# Reshaping a nanobody's interface with a DUF192 protein

The target was a DUF192 domain-containing protein from Actinomycetota, or possibly one domain of it. Its binding site spanned several strands and neighbouring loops, mixing hydrophobic and charged side chains.

Target sequence: MREVRIVNLTRDSVLAEKAAVAETPGSRRRGLLGTDCLETGGGLLILPCRQVHTFGMRYPIDVVFVDESWAVRRVSHNMKPGRLGALVLSSRAVIELPAGRAMDTQTQAGDILDALPVRGRR

Starting nanobody: QVQLVESGGGLVQAGGSLRLSCAASGSIFSSHRMGWYRQAPGKQRELVAAINTNGKAYYADSVKGRFTISRDNAKNTVYLQMNSLKPGDTAVYYCNLIDPLYPGASDYWGQGTQVTVSS

In silico complex, binder last:
């Protein structure tokens, strides 16, 4: 899986130093299943995506929904395992983060994010 | 297919300034995020700055406050103003397109432009 840095341009903060990208049907379905935690500075970018669930998860996460302009449409803080998340019709991608990360960075609806390929292929 | 041509590099004393330009071919420039990358010898190519389609910018910590990225959509050009240059900024600088939603840089890279900062 490719890795990206996820930044909050509105807040001048980093949401994830190295987030994996789930961009195939299989990787989108698997998500974070089978893992015990997200590493410090980690995350998962799921695209396309309008809704997530945490059935089969082992830990809580923060869930950030963004539209095609990378504007935050919704933040679901501390989403516990075994939950069906909101369906966000304007969402084109979802960012899953360690629980508490969105609060720590003050990330909220209306903020402009970006997902940046921090290394060129060489 | 897109082509990218970087220019404006050169040799400069520490503390000096350079302005890099990157011209992009094709009609997709204004719909894409743009990134400036640099690669020093023996190192991986790394992102130093990016600018979204609305002009909001990201900077790596090592260049924040010294570098400014900007874009001119009418000219299909992205710029990097580099001030207070340090020897550690010595590298070949490349620009690239970043998909407006998909977070990948394109597979096509130009030759880059060499920036050399002497102490």

All structures and outcomes here came from computation, and none was measured. Numbering runs sequentially along each chain, without an antibody scheme. Each step made one or two swaps in the parent, the best design up to that point.

## Across the three CDR loops

The first step was K56R in CDR2, where the lysine rested against target Leu9. Predicted affinity was higher, and this variant became the parent. Arg56 kept that contact and added target Ile112, probably because its longer side chain and flat tip could cover more hydrophobic surface.

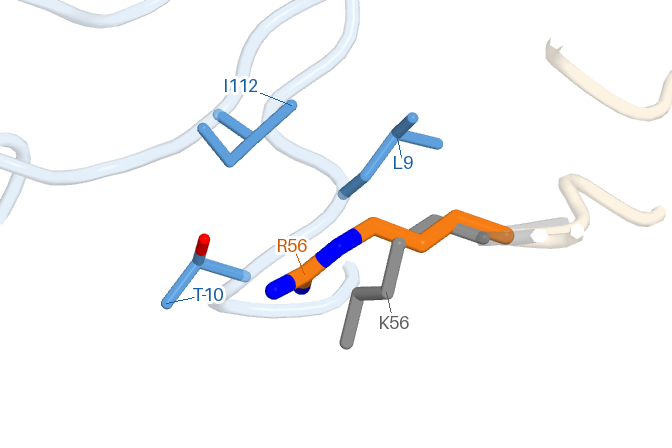
K56R near target Leu9, Thr10 and Ile112, with the old side chain gray, the new one orange and target residues blue. Throughout, dashed lines are the polar contacts of just the one model drawn; the discussion ignores those that don't recur across predictions.

Y102R replaced a CDR3 tyrosine that lay against target Leu47. Predicted binding was sharply reduced, so Tyr102 stayed. The variant could not be placed reliably on the target; a flexible, charged chain may have been a poor substitute for a ring beside leucine.

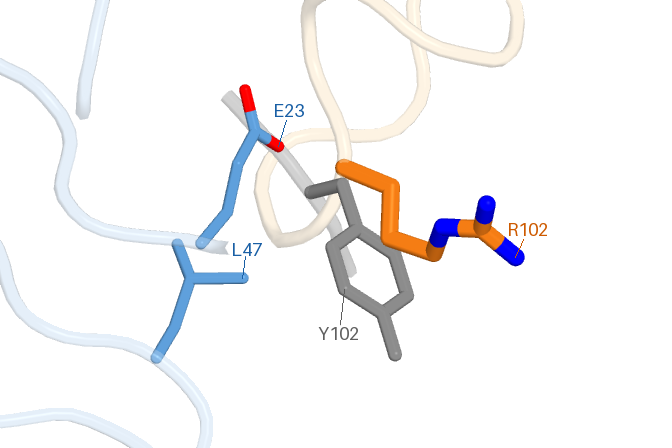
Y102R beside target Glu23 and Leu47.

R33H in CDR1 came with A105V in CDR3. Arg33 had formed a salt bridge with target Asp114 and a hydrogen bond to the backbone of target Ala115, while Ala105 touched target Pro117. Predicted binding was essentially unchanged, and the parent stood. His33 hydrogen-bonded to Asp114 and Val105 met target Arg2, suggesting that the salt bridge was replaceable.

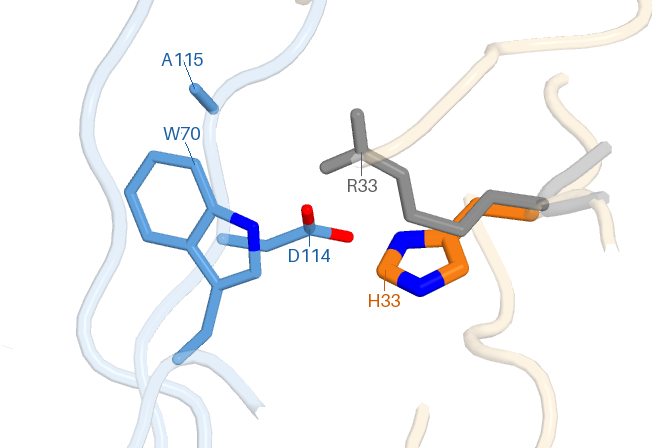
R33H with target Trp70, Asp114 and Ala115.

Two CDR3 swaps followed, I98Y and L101W. Ile98 had touched target Pro117, and Leu101 target Glu68. The pair gave higher predicted affinity and was carried forward. Tyr98 kept Pro117 and hydrogen-bonded to target Arg2, while Trp101 spread across target Leu47, Glu68, Trp70, Arg92 and Ala93. The larger rings plausibly buried more surface, though their separate shares were unknown.

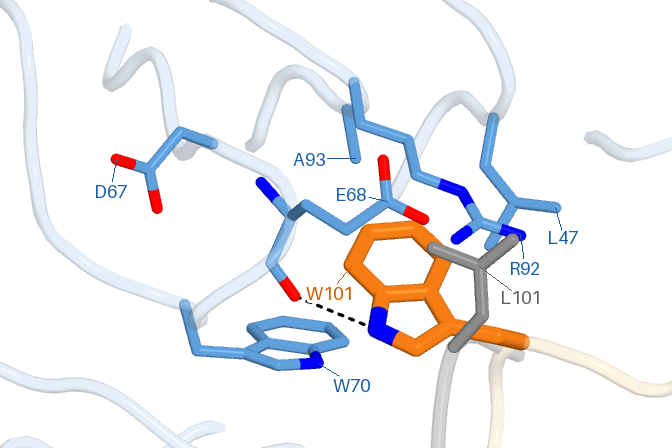
L101W among target Leu47, Asp67, Glu68, Trp70, Arg92 and Ala93.

In CDR2, R56Y was combined with Y58S. Arg56 had covered target Leu9 and Ile112, and Tyr58 had covered target Val7, Leu9 and Val14. Predicted affinity was much lower, and both swaps were dropped. Tyr56 retained the arginine's partners, but Ser58 only grazed Leu9. Uncovering this hydrophobic patch was a likely cost, although neither swap was tested alone.

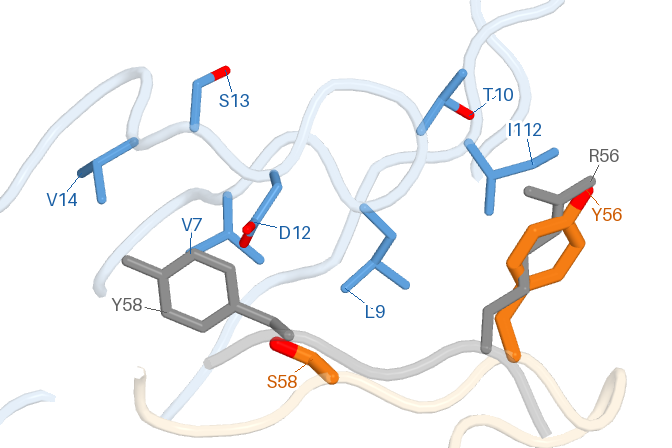
Y58S and R56Y near target Val7, Leu9, Val14 and Ile112.

## CDR3 and the surface around target Asp114

R33N shortened the CDR1 side chain that formed the salt bridge with target Asp114. Predicted binding improved, making this the new parent. Asn33 hydrogen-bonded to Asp114, and binder Tyr98 gave up target Arg2 to touch and hydrogen-bond with the same aspartate. The smaller residue may have made room for the tyrosine while still supplying a polar partner.

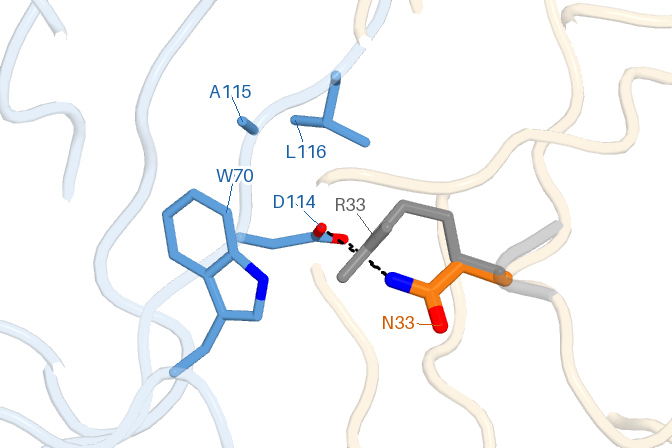
R33N near target Trp70, Asp114, Ala115 and Leu116.

A105E altered an alanine that by then only brushed target Arg2. It left predicted binding about the same and was not kept. Despite the nearby positive charge, Glu105 found no lasting partner, so this position seemed peripheral.

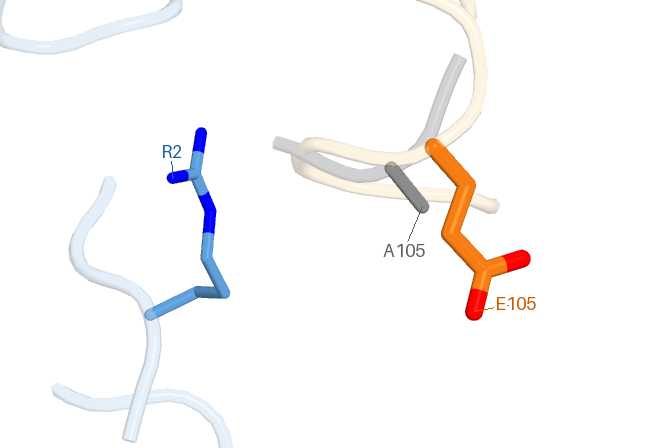
A105E and target Arg2.

The next step paired R56Y with P100V. Arg56 still lay on target Leu9 and Ile112, and Pro100 in CDR3 sat against target Trp70 and Ala115. Predicted affinity was far lower, so the parent remained. Tyr56 again preserved its position's contacts, while Val100 traded the proline's packing for a backbone hydrogen bond to Trp70. Losing the rigid proline may have unsettled the loop, but R56Y could also have contributed.

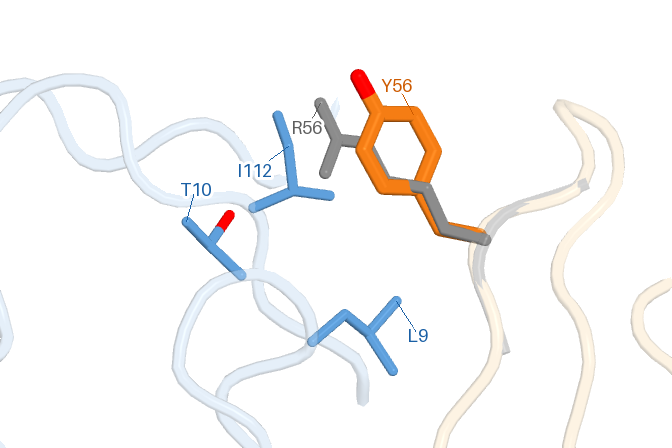
R56Y beside target Leu9, Thr10 and Ile112.

W101V replaced the ring that contacted target Glu68, Trp70, Arg92 and Ala93 and hydrogen-bonded to the Glu68 backbone. Predicted binding was reduced, and the tryptophan was retained. Val101 made only a backbone hydrogen bond to Arg92, and binder Pro100 lost its packing too. Valine was probably too small to span this patch.

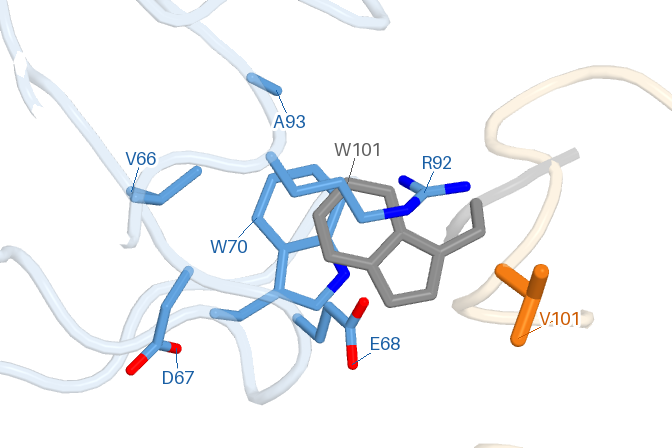
W101V facing target Glu68, Trp70, Arg92 and Ala93.

N33Y and W101D together changed the asparagine bonded to target Asp114 and the tryptophan lying across target Glu68, Trp70, Arg92 and Ala93. The variant was discarded for much lower predicted affinity. No dependable binding arrangement emerged. Tyrosine might have crowded Asp114, or aspartate might have been repelled by Glu68 while leaving the patch bare.

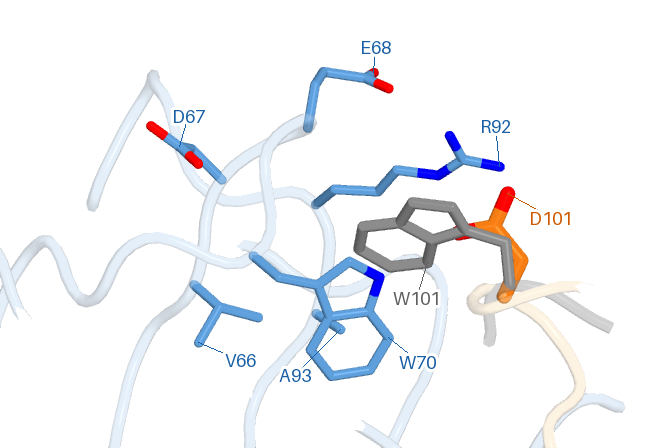
W101D, overlaid on the parent's pose, near target Asp67, Glu68, Trp70 and Arg92.

Y98S removed a ring that hydrogen-bonded to target Asp114 and lay along target Leu116 and Pro117. Predicted affinity was lower, so Tyr98 stayed. Ser98 made no persistent contact, and framework Tyr37 lost its hydrogen bond to the Pro117 backbone. A hydroxyl apparently needed the ring's reach to be useful here.

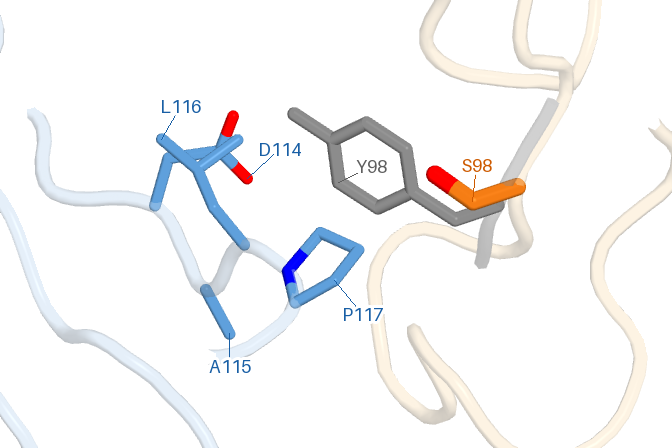
Y98S alongside target Asp114, Ala115, Leu116 and Pro117.

## CDR1, CDR2 and the patch around target Leu9

N52W enlarged a CDR2 residue that nestled against target Leu9. Predicted binding was greatly reduced, and the swap was rejected. With no reliable pose to inspect, the cause was uncertain, but tryptophan may have been too bulky for the space.

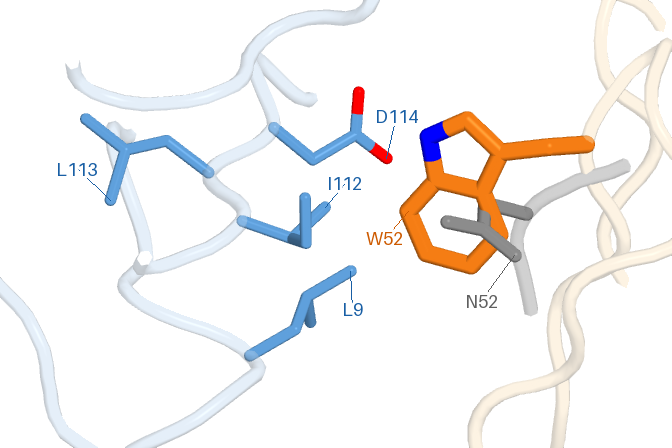
N52W near target Leu9, Ile112, Leu113 and Asp114.

A57I and Y58E changed adjacent CDR2 residues. Ala57 scarcely reached target Leu9, whereas Tyr58 now rested on target Val7, Leu9 and Asp12. Predicted affinity was far lower, and neither swap was kept. The complex could not be modelled convincingly. Glutamate would have put a negative charge beside Asp12 and hydrophobic residues, although the isoleucine might share the blame.

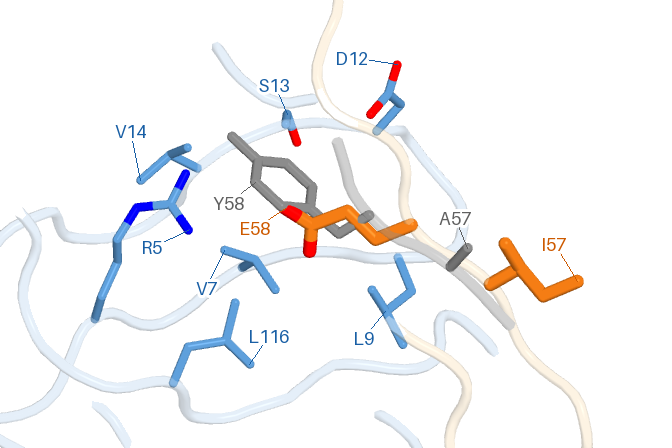
Y58E and A57I near target Val7, Leu9, Asp12 and Val14.

N33V exchanged the amide that hydrogen-bonded to target Asp114 for a branched hydrocarbon. The result was much lower predicted affinity, leaving Asn33 in place. No trustworthy pose was found. Arginine, histidine and asparagine had all donated to or paired with Asp114, which valine's side chain could not do; that was a plausible cause.

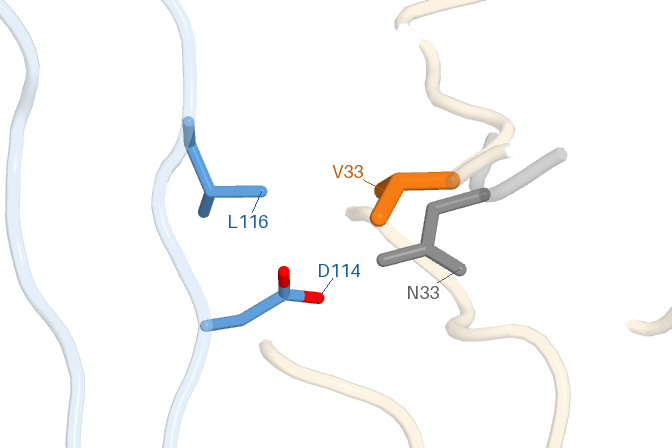
N33V beside target Asp114 and Leu116.

M34A in CDR1 accompanied A57T in CDR2. Met34 had no regular contact with the target, and Ala57 just skimmed target Leu9. Predicted binding improved, and both swaps joined the parent. Ala34 remained out of contact and Thr57 still only skimmed Leu9, so the contacts did not explain the gain.

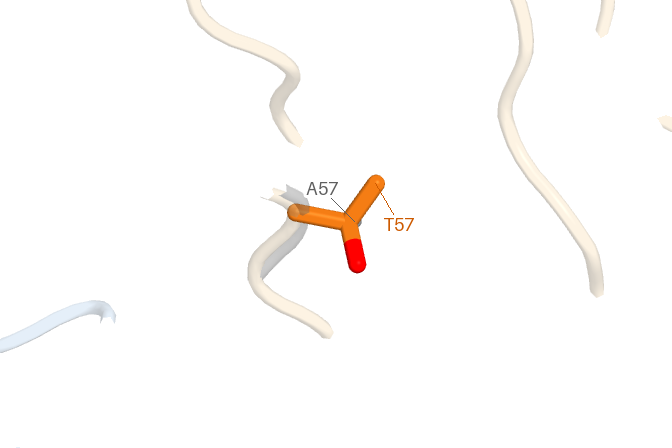
A57T, with no target residue close enough to be drawn.

N52L was paired with Y58K, changing the asparagine against target Leu9 and the tyrosine over target Val7, Leu9 and Asp12. Predicted binding was strongly reduced, and the parent was kept. This variant also lacked a credible pose. Lysine might have paired with Asp12 but probably could not replace the ring's packing, and the leucine's role was unresolved.

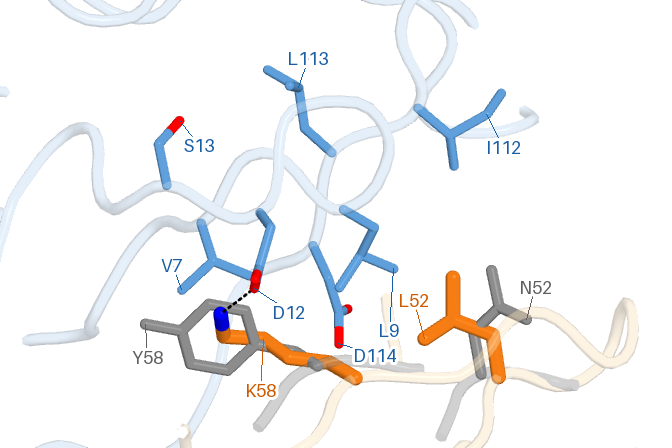
Y58K and N52L near target Val7, Leu9, Asp12 and Asp114.

## The whole interface

The best design carried R33N, M34A, K56R, A57T, I98Y and L101W. Its predicted affinity was much higher than the starting nanobody's, and its interface was modelled with confidence.

Final nanobody: QVQLVESGGGLVQAGGSLRLSCAASGSIFSSHNAGWYRQAPGKQRELVAAINTNGRTYYADSVKGRFTISRDNAKNTVYLQMNSLKPGDTAVYYCNLYDPWYPGASDYWGQGTQVTVSS

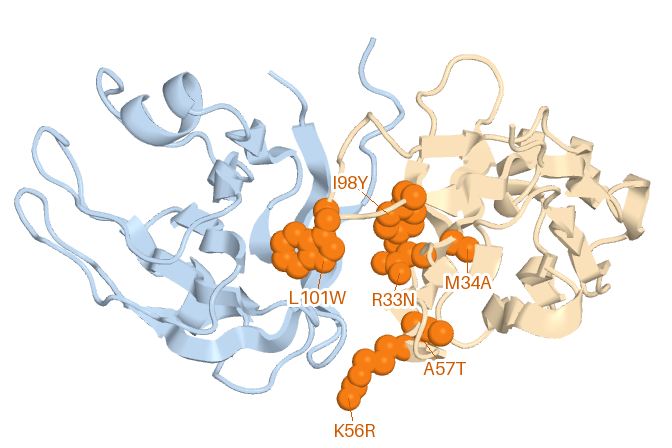
The final complex, with the target pale blue, the binder pale orange and side chains that differ from the start as orange spheres.

The predictions favored broad rings in CDR3: Trp101 across target Glu68, Trp70, Arg92 and Ala93, and Tyr98 along target Asp114, Leu116 and Pro117. Beside them, they favored a compact hydrogen-bond donor, Asn33, facing Asp114, and retention of Pro100 and Tyr102. Around target Leu9, the preferred set was a small Asn52, a long Arg56 reaching target Ile112, and an aromatic Tyr58. Every variant lacking Tyr58 fared much worse, though each carried a second swap.

The nanobody's framework completed the modelled interface, with Tyr37, Arg45 and Trp109 along the target stretch from Pro117 to Gly120, and Lys64 paired with target Asp12. Binder position 105 tolerated the changes tried. The predictions argued against small side chains at binder positions 98 and 101, valine at 33, tryptophan at 52 and arginine at 102.